# Nanobody substitutions against a plant AMP-binding enzyme domain

The target is an AMP-binding enzyme C-terminal domain-containing protein from Pentapetalae.

Target sequence: MMMCGSEKEVESVLYWNPAVNEAAVVAKPDKFYGVTPCAFVCLKSAGLDCSVPSEDIMEFCKERLPHFLAPKTVVFTEALPKTSTVQKFVLREIAMSVG

Starting nanobody, numbered sequentially along the chain: QVQLVESGGGSVQAGGSLRLSCAASGNTSSIDYMGWFRQAPGKEREGVAALNVDDGSTYYADSVKGRFTVSLDNAKNTVYLQMNSLKPEDTALYYCAALVFGGDGEDGYDAYRMYWGQGTQVTVSA

Computed backbone of the complex, before any changes:
């Protein structure tokens, strides 16, 4: 199943979280699900304690999205390139390689 | 923590070459990927080249294929970007980036942290 529209749906949910400054979601290949969302997230507080914010962000997504749309990979970053087709292509290549 | 320090930027005429370096320090054993991004004034930051630290796989933006080469010196924890046949449109601030695995979540998701260098300026004159 195509994930293009689902990327925007997951991004929209992430932007409702008050801790999230910017987010970009790309499809990541997955052996069992075909593809899963991979979220690149820039937090409003650019702290180094990502374990605590990641659990809150992921639970937030699970509460508001169908189970298969909840991201299986999250990448925290201080800077997120502005989203465009070219920029998401590079993020997708990185997401395909992790894991 | 990972720290990244870029060097090798400068001014060169079109057709010239430059070699950028990015030295990684800190917990470098956790780095999964290293790569290069660039941002020209008034444009979006874009990916240029990346390298998988474990298997050495590389990939490049279409705009730089055949002209740029990314490589890794594991002994020095340093990634390089060899830039040949430079064009004025390659003018940008070049950033090194590293993707570090940060651990599993309770519900089976993977968490990563992306670290950035401060950037090194490349200017290509016509």
């Amino acid at each position: 199943m195509m994930m293009c529209g689902s990327e925007k749906e997951v991004e929209s949910v992430l932007y409702w979280n008050p801790a999230v400054n910017e987010a970009a979601v790309v499809a990541k290949p997955d052996k069992f699900y075909g593809v899963t969302p991979c979220a690149f997230v820039c937090l409003k507080s650019a702290g180094l304690d990502c374990s605590v914010p990641s659990e809150d962000i992921m639970e937030f997504c699970k509460e508001r999205l169908p189970h298969f749309l909840a991201p299986k990979t999250v990448v925290f970053t201080e800077a997120l390139p502005k989203t465009s087709t070219v920029q998401k292509f590079v993020l997708r290549e990185i997401a395909m390689s992790v894991g | 923590q990972v720290q990244l320090v870029e060097s090798g930027g400068g001014s060169v005429q079109a057709g010239g070459s430059l070699r950028l370096s990015c030295a990684a320090s800190g917990n470098t054993s956790s780095i999964d990927y290293m790569g290069w991004f660039r941002q020209a004034p008034g444009k979006e930051r874009e990916g240029v080249a990346a390298l998988n630290v474990d298997d050495g796989s590389t990939y490049y933006a279409d705009s730089v294929k055949g002209r740029f080469t990314v490589s890794l010196d594991n002994a020095k924890n340093t990634v390089y970007l060899q830039m040949n046949s430079l064009k004025p449109e390659d003018t940008a601030l070049y950033y090194c980036a590293a993707l570090v695995f940060g651990g599993d979540g309770e519900d089976g998701y993977d968490a990563y942290r992306m670290y950035w260098g401060q950037g090194t300026q490349v200017t290509v004159s016509a």

All structures and binding effects described here are computed, and none has been measured.

## CDR3 along the target strand

Trial 1. Binder M114 forms a backbone hydrogen bond with target F76 and rests against target T77. What does M114Q do?

Prediction: The substitution is predicted to weaken binding greatly, so the starting design remains the parent sequence. The variant has no reliable docked structure. Glutamine is close to methionine in size, which suggests that its polar amide is the difficulty.

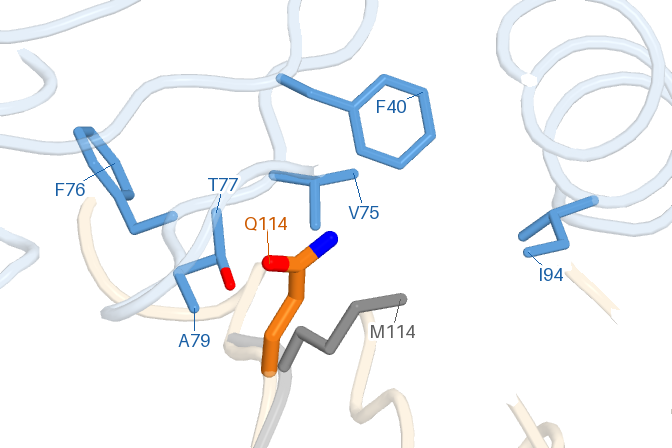
M114Q near target V75, F76, T77 and I94, with the old side chain in gray, the new one in orange and target residues in blue. Throughout, dashed lines are the polar contacts of just the one model drawn; the text goes by what most predictions agree on, which may be fewer bonds.

Trial 2. Binder Y112 lies against target T73, V75 and V98, pairs its backbone with target V74 and F76, and hydrogen-bonds to the backbone of target G99. How does Y112E fare?

Prediction: It ranks far lower and is dropped. No dependable complex emerges, probably because glutamate puts a charge against the valines that the aromatic ring covered.

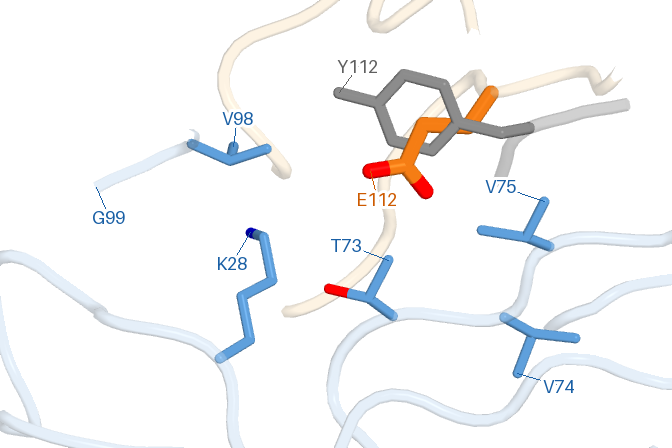
Y112E among target T73, V75, V98 and G99.

Trial 3. What if the same tyrosine, lying over target T73, V75 and V98, takes the opposite charge through Y112R?

Prediction: This too is expected to be a much weaker binder than the parent sequence, with no trustworthy placement on the target. Since both charges fare badly, the site seems to favor an uncharged side chain with a broad nonpolar face.

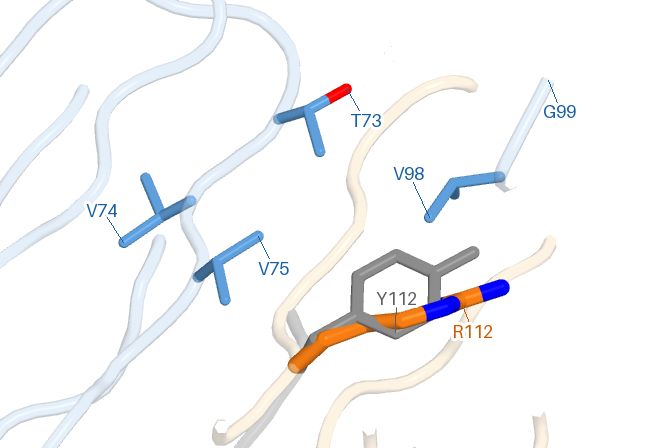
Y112R beside target T73, V75, V98 and G99.

## The central CDR3 loop and other contacts

Trial 4. Binder D104, in CDR3, has no lasting contact with the target. What follows from D104K?

Prediction: The variant ranks higher and becomes the parent sequence. K104 makes no steady contact either, but binder E106 now touches target E55 and hydrogen-bonds to it through its own backbone. Reversing a charge in this acidic loop may change its shape or ease repulsion from the target's glutamates.

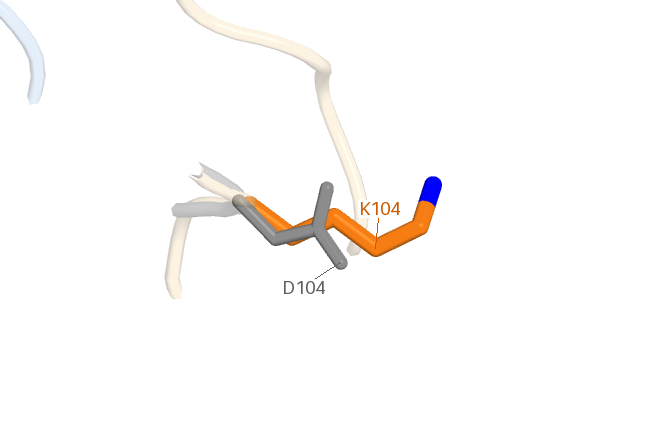
D104K, with no target residue close enough to be drawn.

Trial 5. Binder Y59, in CDR2, only grazes target E93 and S97. Binder Y109 hydrogen-bonds to target S54 and E55 and also lies against target M58, K72 and V74. What is the effect of Y59L/Y109I?

Prediction: The pair is predicted to weaken binding and is not kept. L59 rests against target E93, while I109 retains only target M58. Losing the tyrosine's reach and hydrogen bonds at 109 is the likelier cause, although the substitutions are not separated here.

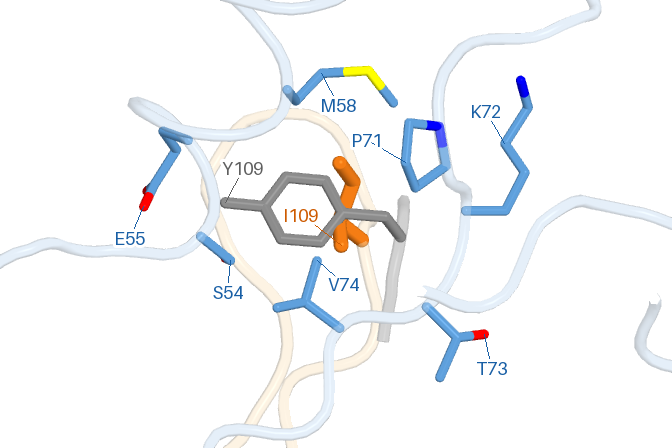
Y109I near target S54, E55, M58, K72 and V74.

Trial 6. Binder A111 makes only glancing contact with target S54 and V74. How does A111G compare?

Prediction: It ranks far below the parent sequence, and its binding geometry is uncertain. Such light contacts hardly explain the loss. Glycine may loosen the backbone between binder D110 and Y112, both of which pair with the target strand.

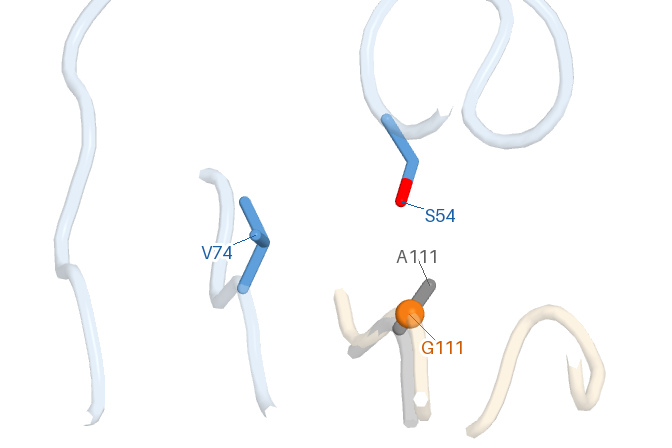
A111G beside target S54 and V74.

Trial 7. Binder M114 still meets target T77 and the backbone of target F76. What happens with M114A?

Prediction: A weaker binder is expected, so methionine stays. A114 preserves both interactions, though binder E106 no longer rests against target E55. The decline is milder than with glutamine, suggesting that a small nonpolar residue is tolerated better than a polar one but fills the space less well than methionine.

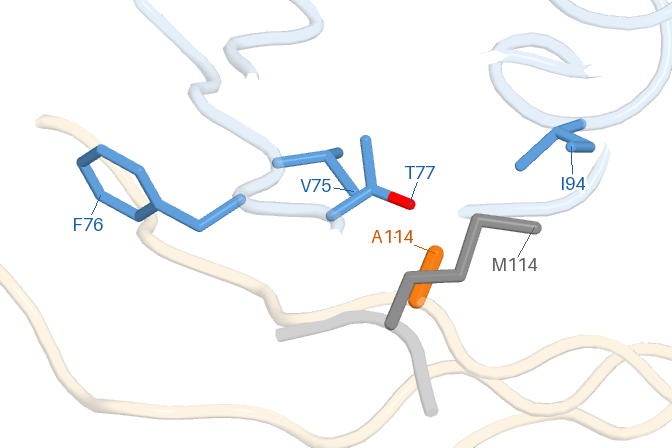
M114A near target V75, F76, T77 and I94.

Trial 8. At that same position beside target F76 and T77, what does M114D do?

Prediction: Aspartate is predicted to weaken binding sharply and is discarded. The complex cannot be modelled with confidence. With glutamine and alanine, this points to a nonpolar site where shielding a carboxylate from water would be costly.

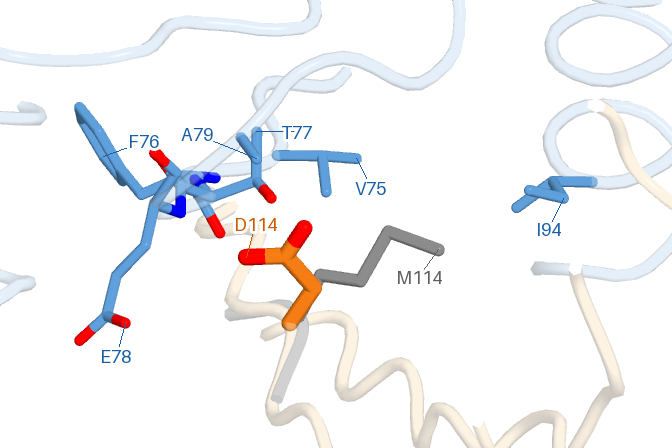
M114D near target F76, T77, E78 and I94.

## Around the target helix bearing I94

Trial 9. Binder Y33, in CDR1, sits against target I94 and S97, while binder R113 brushes target C50 and F76. Where does Y33F/R113L rank?

Prediction: It ranks higher, and both substitutions enter the parent sequence. F33 keeps the contact with target S97, L113 meets target V52, and binder L99 gains a contact with target I94. Less polar side chains plausibly suit these hydrophobic surroundings, but neither substitution can be credited alone.

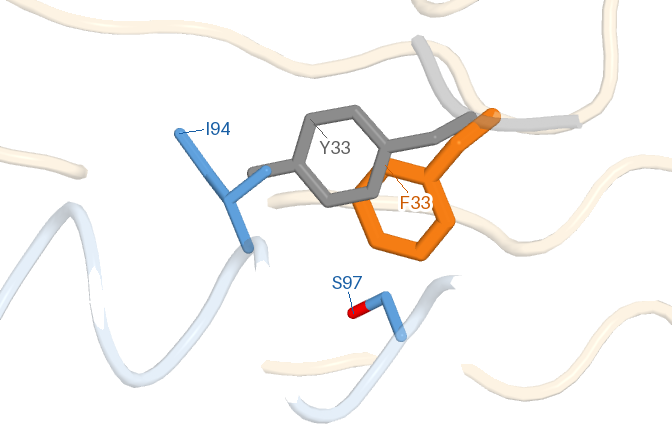
Y33F beside target I94 and S97.

Trial 10. Binder Y59 now rests against target E93, and binder L99, at the base of CDR3, touches target I94 and V98. What comes of Y59T/L99I?

Prediction: The ranking is essentially unchanged, and the parent sequence is retained. T59 only skims target E93, and I99 keeps target V98 but loses target I94. Either these contacts are worth little or the substitutions offset each other.

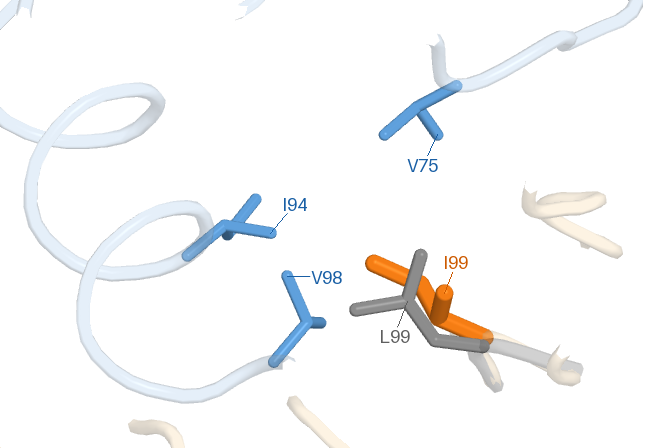
L99I near target V75, I94 and V98.

Trial 11. With binder L99 still against target I94 and V98, how does L99D fare?

Prediction: The variant is expected to be a far weaker binder and is set aside. It settles into no convincing position on the target. Aspartate roughly resembles leucine in shape, so placing a charge against this hydrophobic patch is the likely problem.

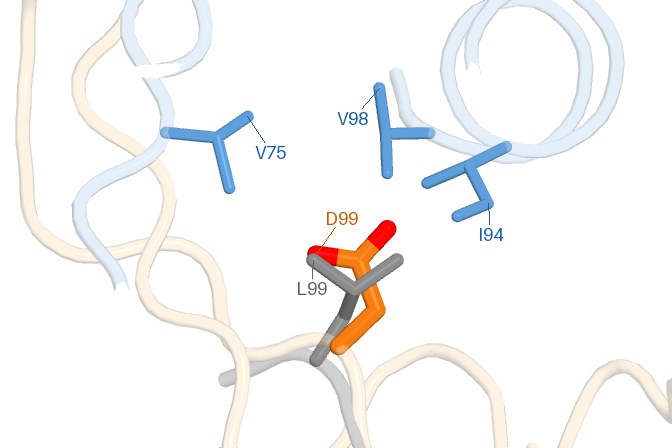
L99D beside target V75, I94 and V98.

Trial 12. Binder F101, in CDR3, has no consistent target contact. What is the effect of F101D?

Prediction: It ranks lower, so phenylalanine stays. D101 also makes no steady contact, and the interface offers no direct explanation. The ring may support the loop's fold, or another negative charge may be unfavorable in an already acidic loop.

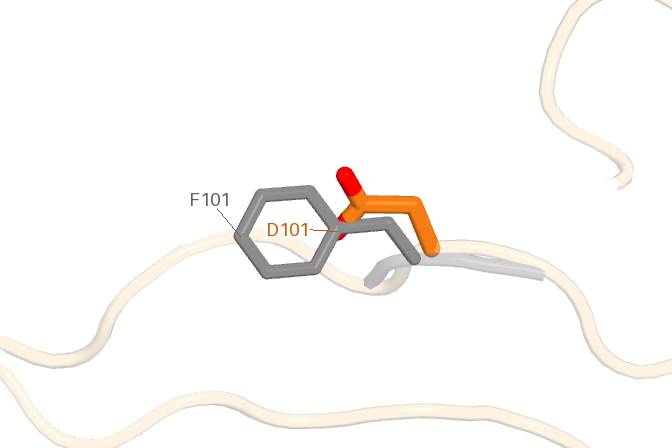
F101D, with no target residue within drawing range.

Trial 13. What happens when the leucine against target I94 and V98 is replaced through L99P?

Prediction: Proline is predicted to strengthen binding greatly, and this variant becomes the parent sequence. P99 keeps both hydrophobic contacts. Elsewhere, binder F33 reaches target E93, binder N52 hydrogen-bonds to target S97, and the backbone of binder G47 hydrogen-bonds to target Q87. Proline's ring restricts the backbone while remaining nonpolar, which may brace the base of CDR3 and seat the neighboring surface more closely.

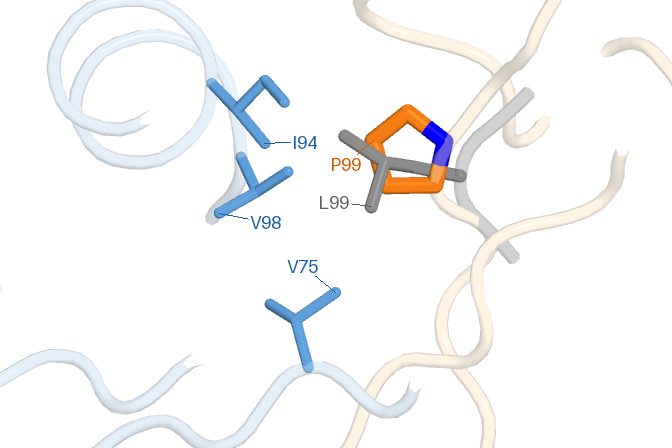
L99P near target V75, I94 and V98.

## CDR3 beside target F76 and E55

Trial 14. Binder L113 now lies against target F76. What does L113R, which restores the starting residue, do?

Prediction: The reversion ranks far lower, with no reliable docked arrangement, and leucine stays. Its nonpolar side chain probably suits the target's aromatic ring better than a charged one. Earlier designs do dock with R113, however, so the size of this penalty may depend on the other substitutions now present.

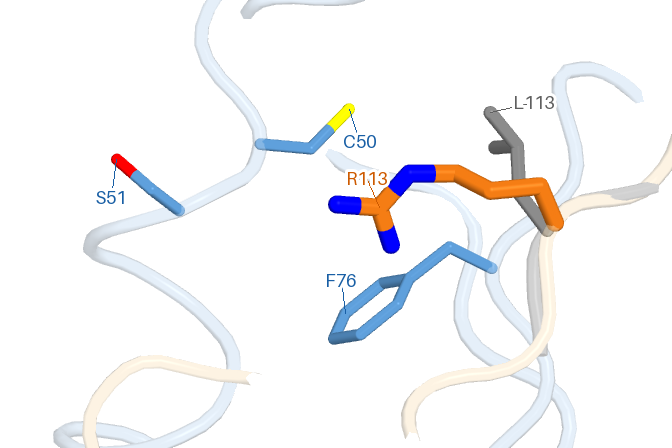
L113R near target C50, S51 and F76.

Trial 15. Binder E106 touches target E55 and hydrogen-bonds to it through its own backbone, bringing like charges close together. How does E106Y compare?

Prediction: It is predicted to weaken binding and is not adopted. Y106 keeps the backbone hydrogen bond but loses the close fit against target E55. Any relief of repulsion seems to be outweighed, perhaps because the bulky ring fits the loop poorly.

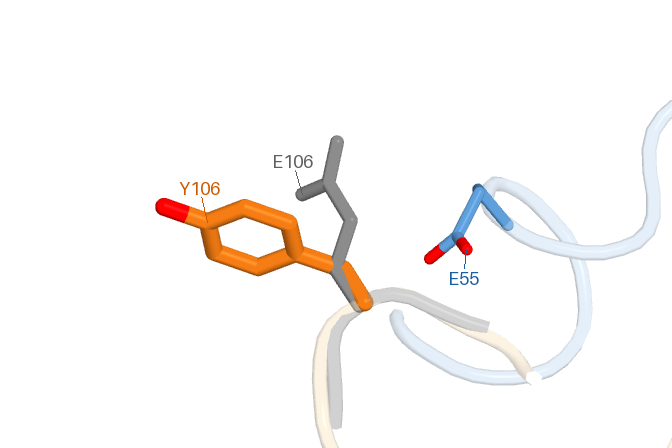
E106Y beside target E55.

Trial 16. Binder Y109 hydrogen-bonds to target S54 and E55, including their backbones, and also touches target M58, K72 and V74. What follows from Y109M?

Prediction: This variant is expected to be a weaker binder than the parent sequence, which is retained. M109 still touches target S54, M58, K72 and V74, but the hydrogen bonds and the contact with target E55 disappear. Binder D107 also stops resting against target K62. As the isoleucine variant hinted, nonpolar bulk alone seems not to replace a ring with a hydrogen-bonding hydroxyl.

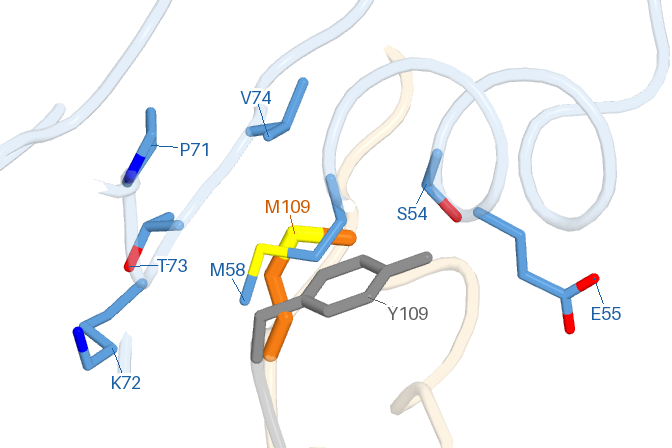
Y109M among target S54, E55, M58, K72 and V74.

## CDR2 and the base of CDR3

Trial 17. Binder Y59 now touches and hydrogen-bonds to target E93, while binder P99 sits against target I94 and V98. What is the effect of Y59I/P99R?

Prediction: The pair ranks lower and is not carried forward. I59 meets target F89, V90 and E93, and R99 touches target I94 and S97 and hydrogen-bonds to their backbones. However, binder F33 loses target S97, and binder Y112 loses target V98 and its bond to target G99. The long arginine may displace these neighbors, though its effect is not isolated from that of I59.

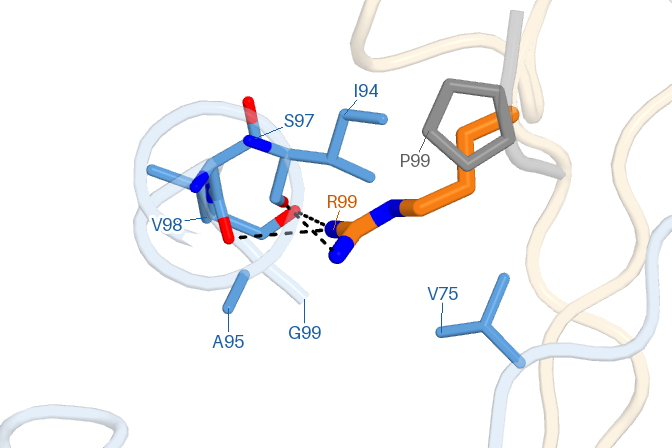
P99R near target I94, S97, V98 and G99.

Trial 18. What if Y59G alone removes the side chain that touches and hydrogen-bonds to target E93?

Prediction: The substitution is predicted to strengthen binding and joins the parent sequence. G59 makes only faint contact with target F89. Binder A50 now rests against target E93, while binder M114 loses a contact with target V75. Removing the ring may let the target helix approach more closely, outweighing the lost hydrogen bond.

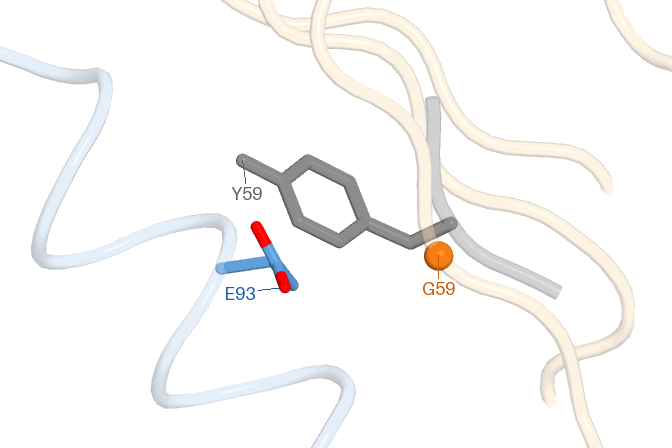
Y59G beside target E93.

Trial 19. Binder P99 touches target I94 and V98. Binder Y112 covers target T73, V75 and V98, pairs its backbone with target V74 and F76, and bonds to target G99. How does P99Y/Y112P fare?

Prediction: A much weaker binder is expected, with no credible docked structure, so the parent sequence stands. Proline at 112 lacks both the aromatic ring and the backbone NH used in strand pairing, and tyrosine at 99 adds bulk while removing a backbone restraint. Either could account for the loss.

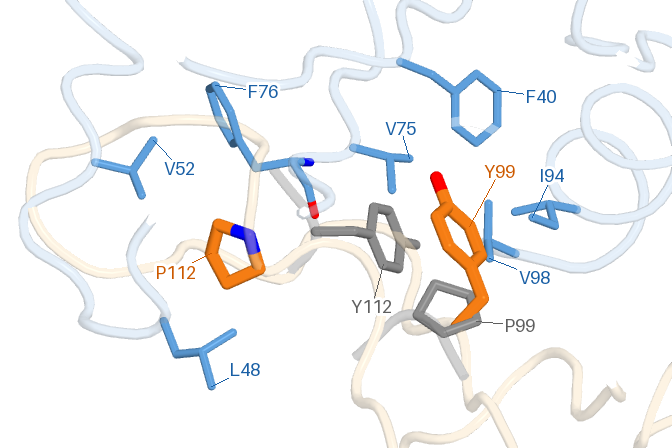
P99Y/Y112P near target V75, F76, I94 and V98.

## What the target favors

The best design is the trial 18 variant, carrying Y33F/Y59G/L99P/D104K/R113L. It ranks far above the starting design, and its interface is modelled with confidence.

Final sequence: QVQLVESGGGSVQAGGSLRLSCAASGNTSSIDFMGWFRQAPGKEREGVAALNVDDGSTGYADSVKGRFTVSLDNAKNTVYLQMNSLKPEDTALYYCAAPVFGGKGEDGYDAYLMYWGQGTQVTVSA

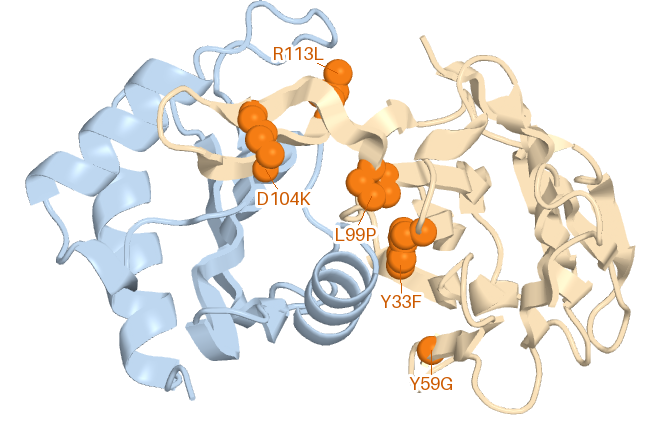
The whole final complex, with the target in pale blue, the binder in pale orange and side chains that differ from the start as orange spheres.

The predictions favor a CDR3 that runs along the target strand, with binder D110, Y112 and M114 pairing their backbones with target K72, V74 and F76. Around this pairing they favor tyrosine at binder 112 over target V75 and V98, leucine at 113 against target L48 and F76, and methionine at 114 against target T77 and I94. Binder 109 does best as tyrosine, which combines nonpolar contact with hydrogen bonds to target S54 and E55.

Facing the target's I94 helix, the favored arrangement is a compact, rigid proline at binder 99 and glycine at 59, with F33 and A50 meeting the helix. Charged residues suit the margins: binder K104 makes no steady contact, binder D107 forms a salt bridge with target K62, and framework E44 and R45 pair with target K82 and E78, although these salt bridges are not tested by substitution.

The predictions argue against charge at binder 99, 112 and 113, polar side chains at 114, glycine at 111, aspartate at 101 and tyrosine at 106. They also warn against judging a residue by its contacts alone, since positions that hardly touch the target can still shift the predicted binding.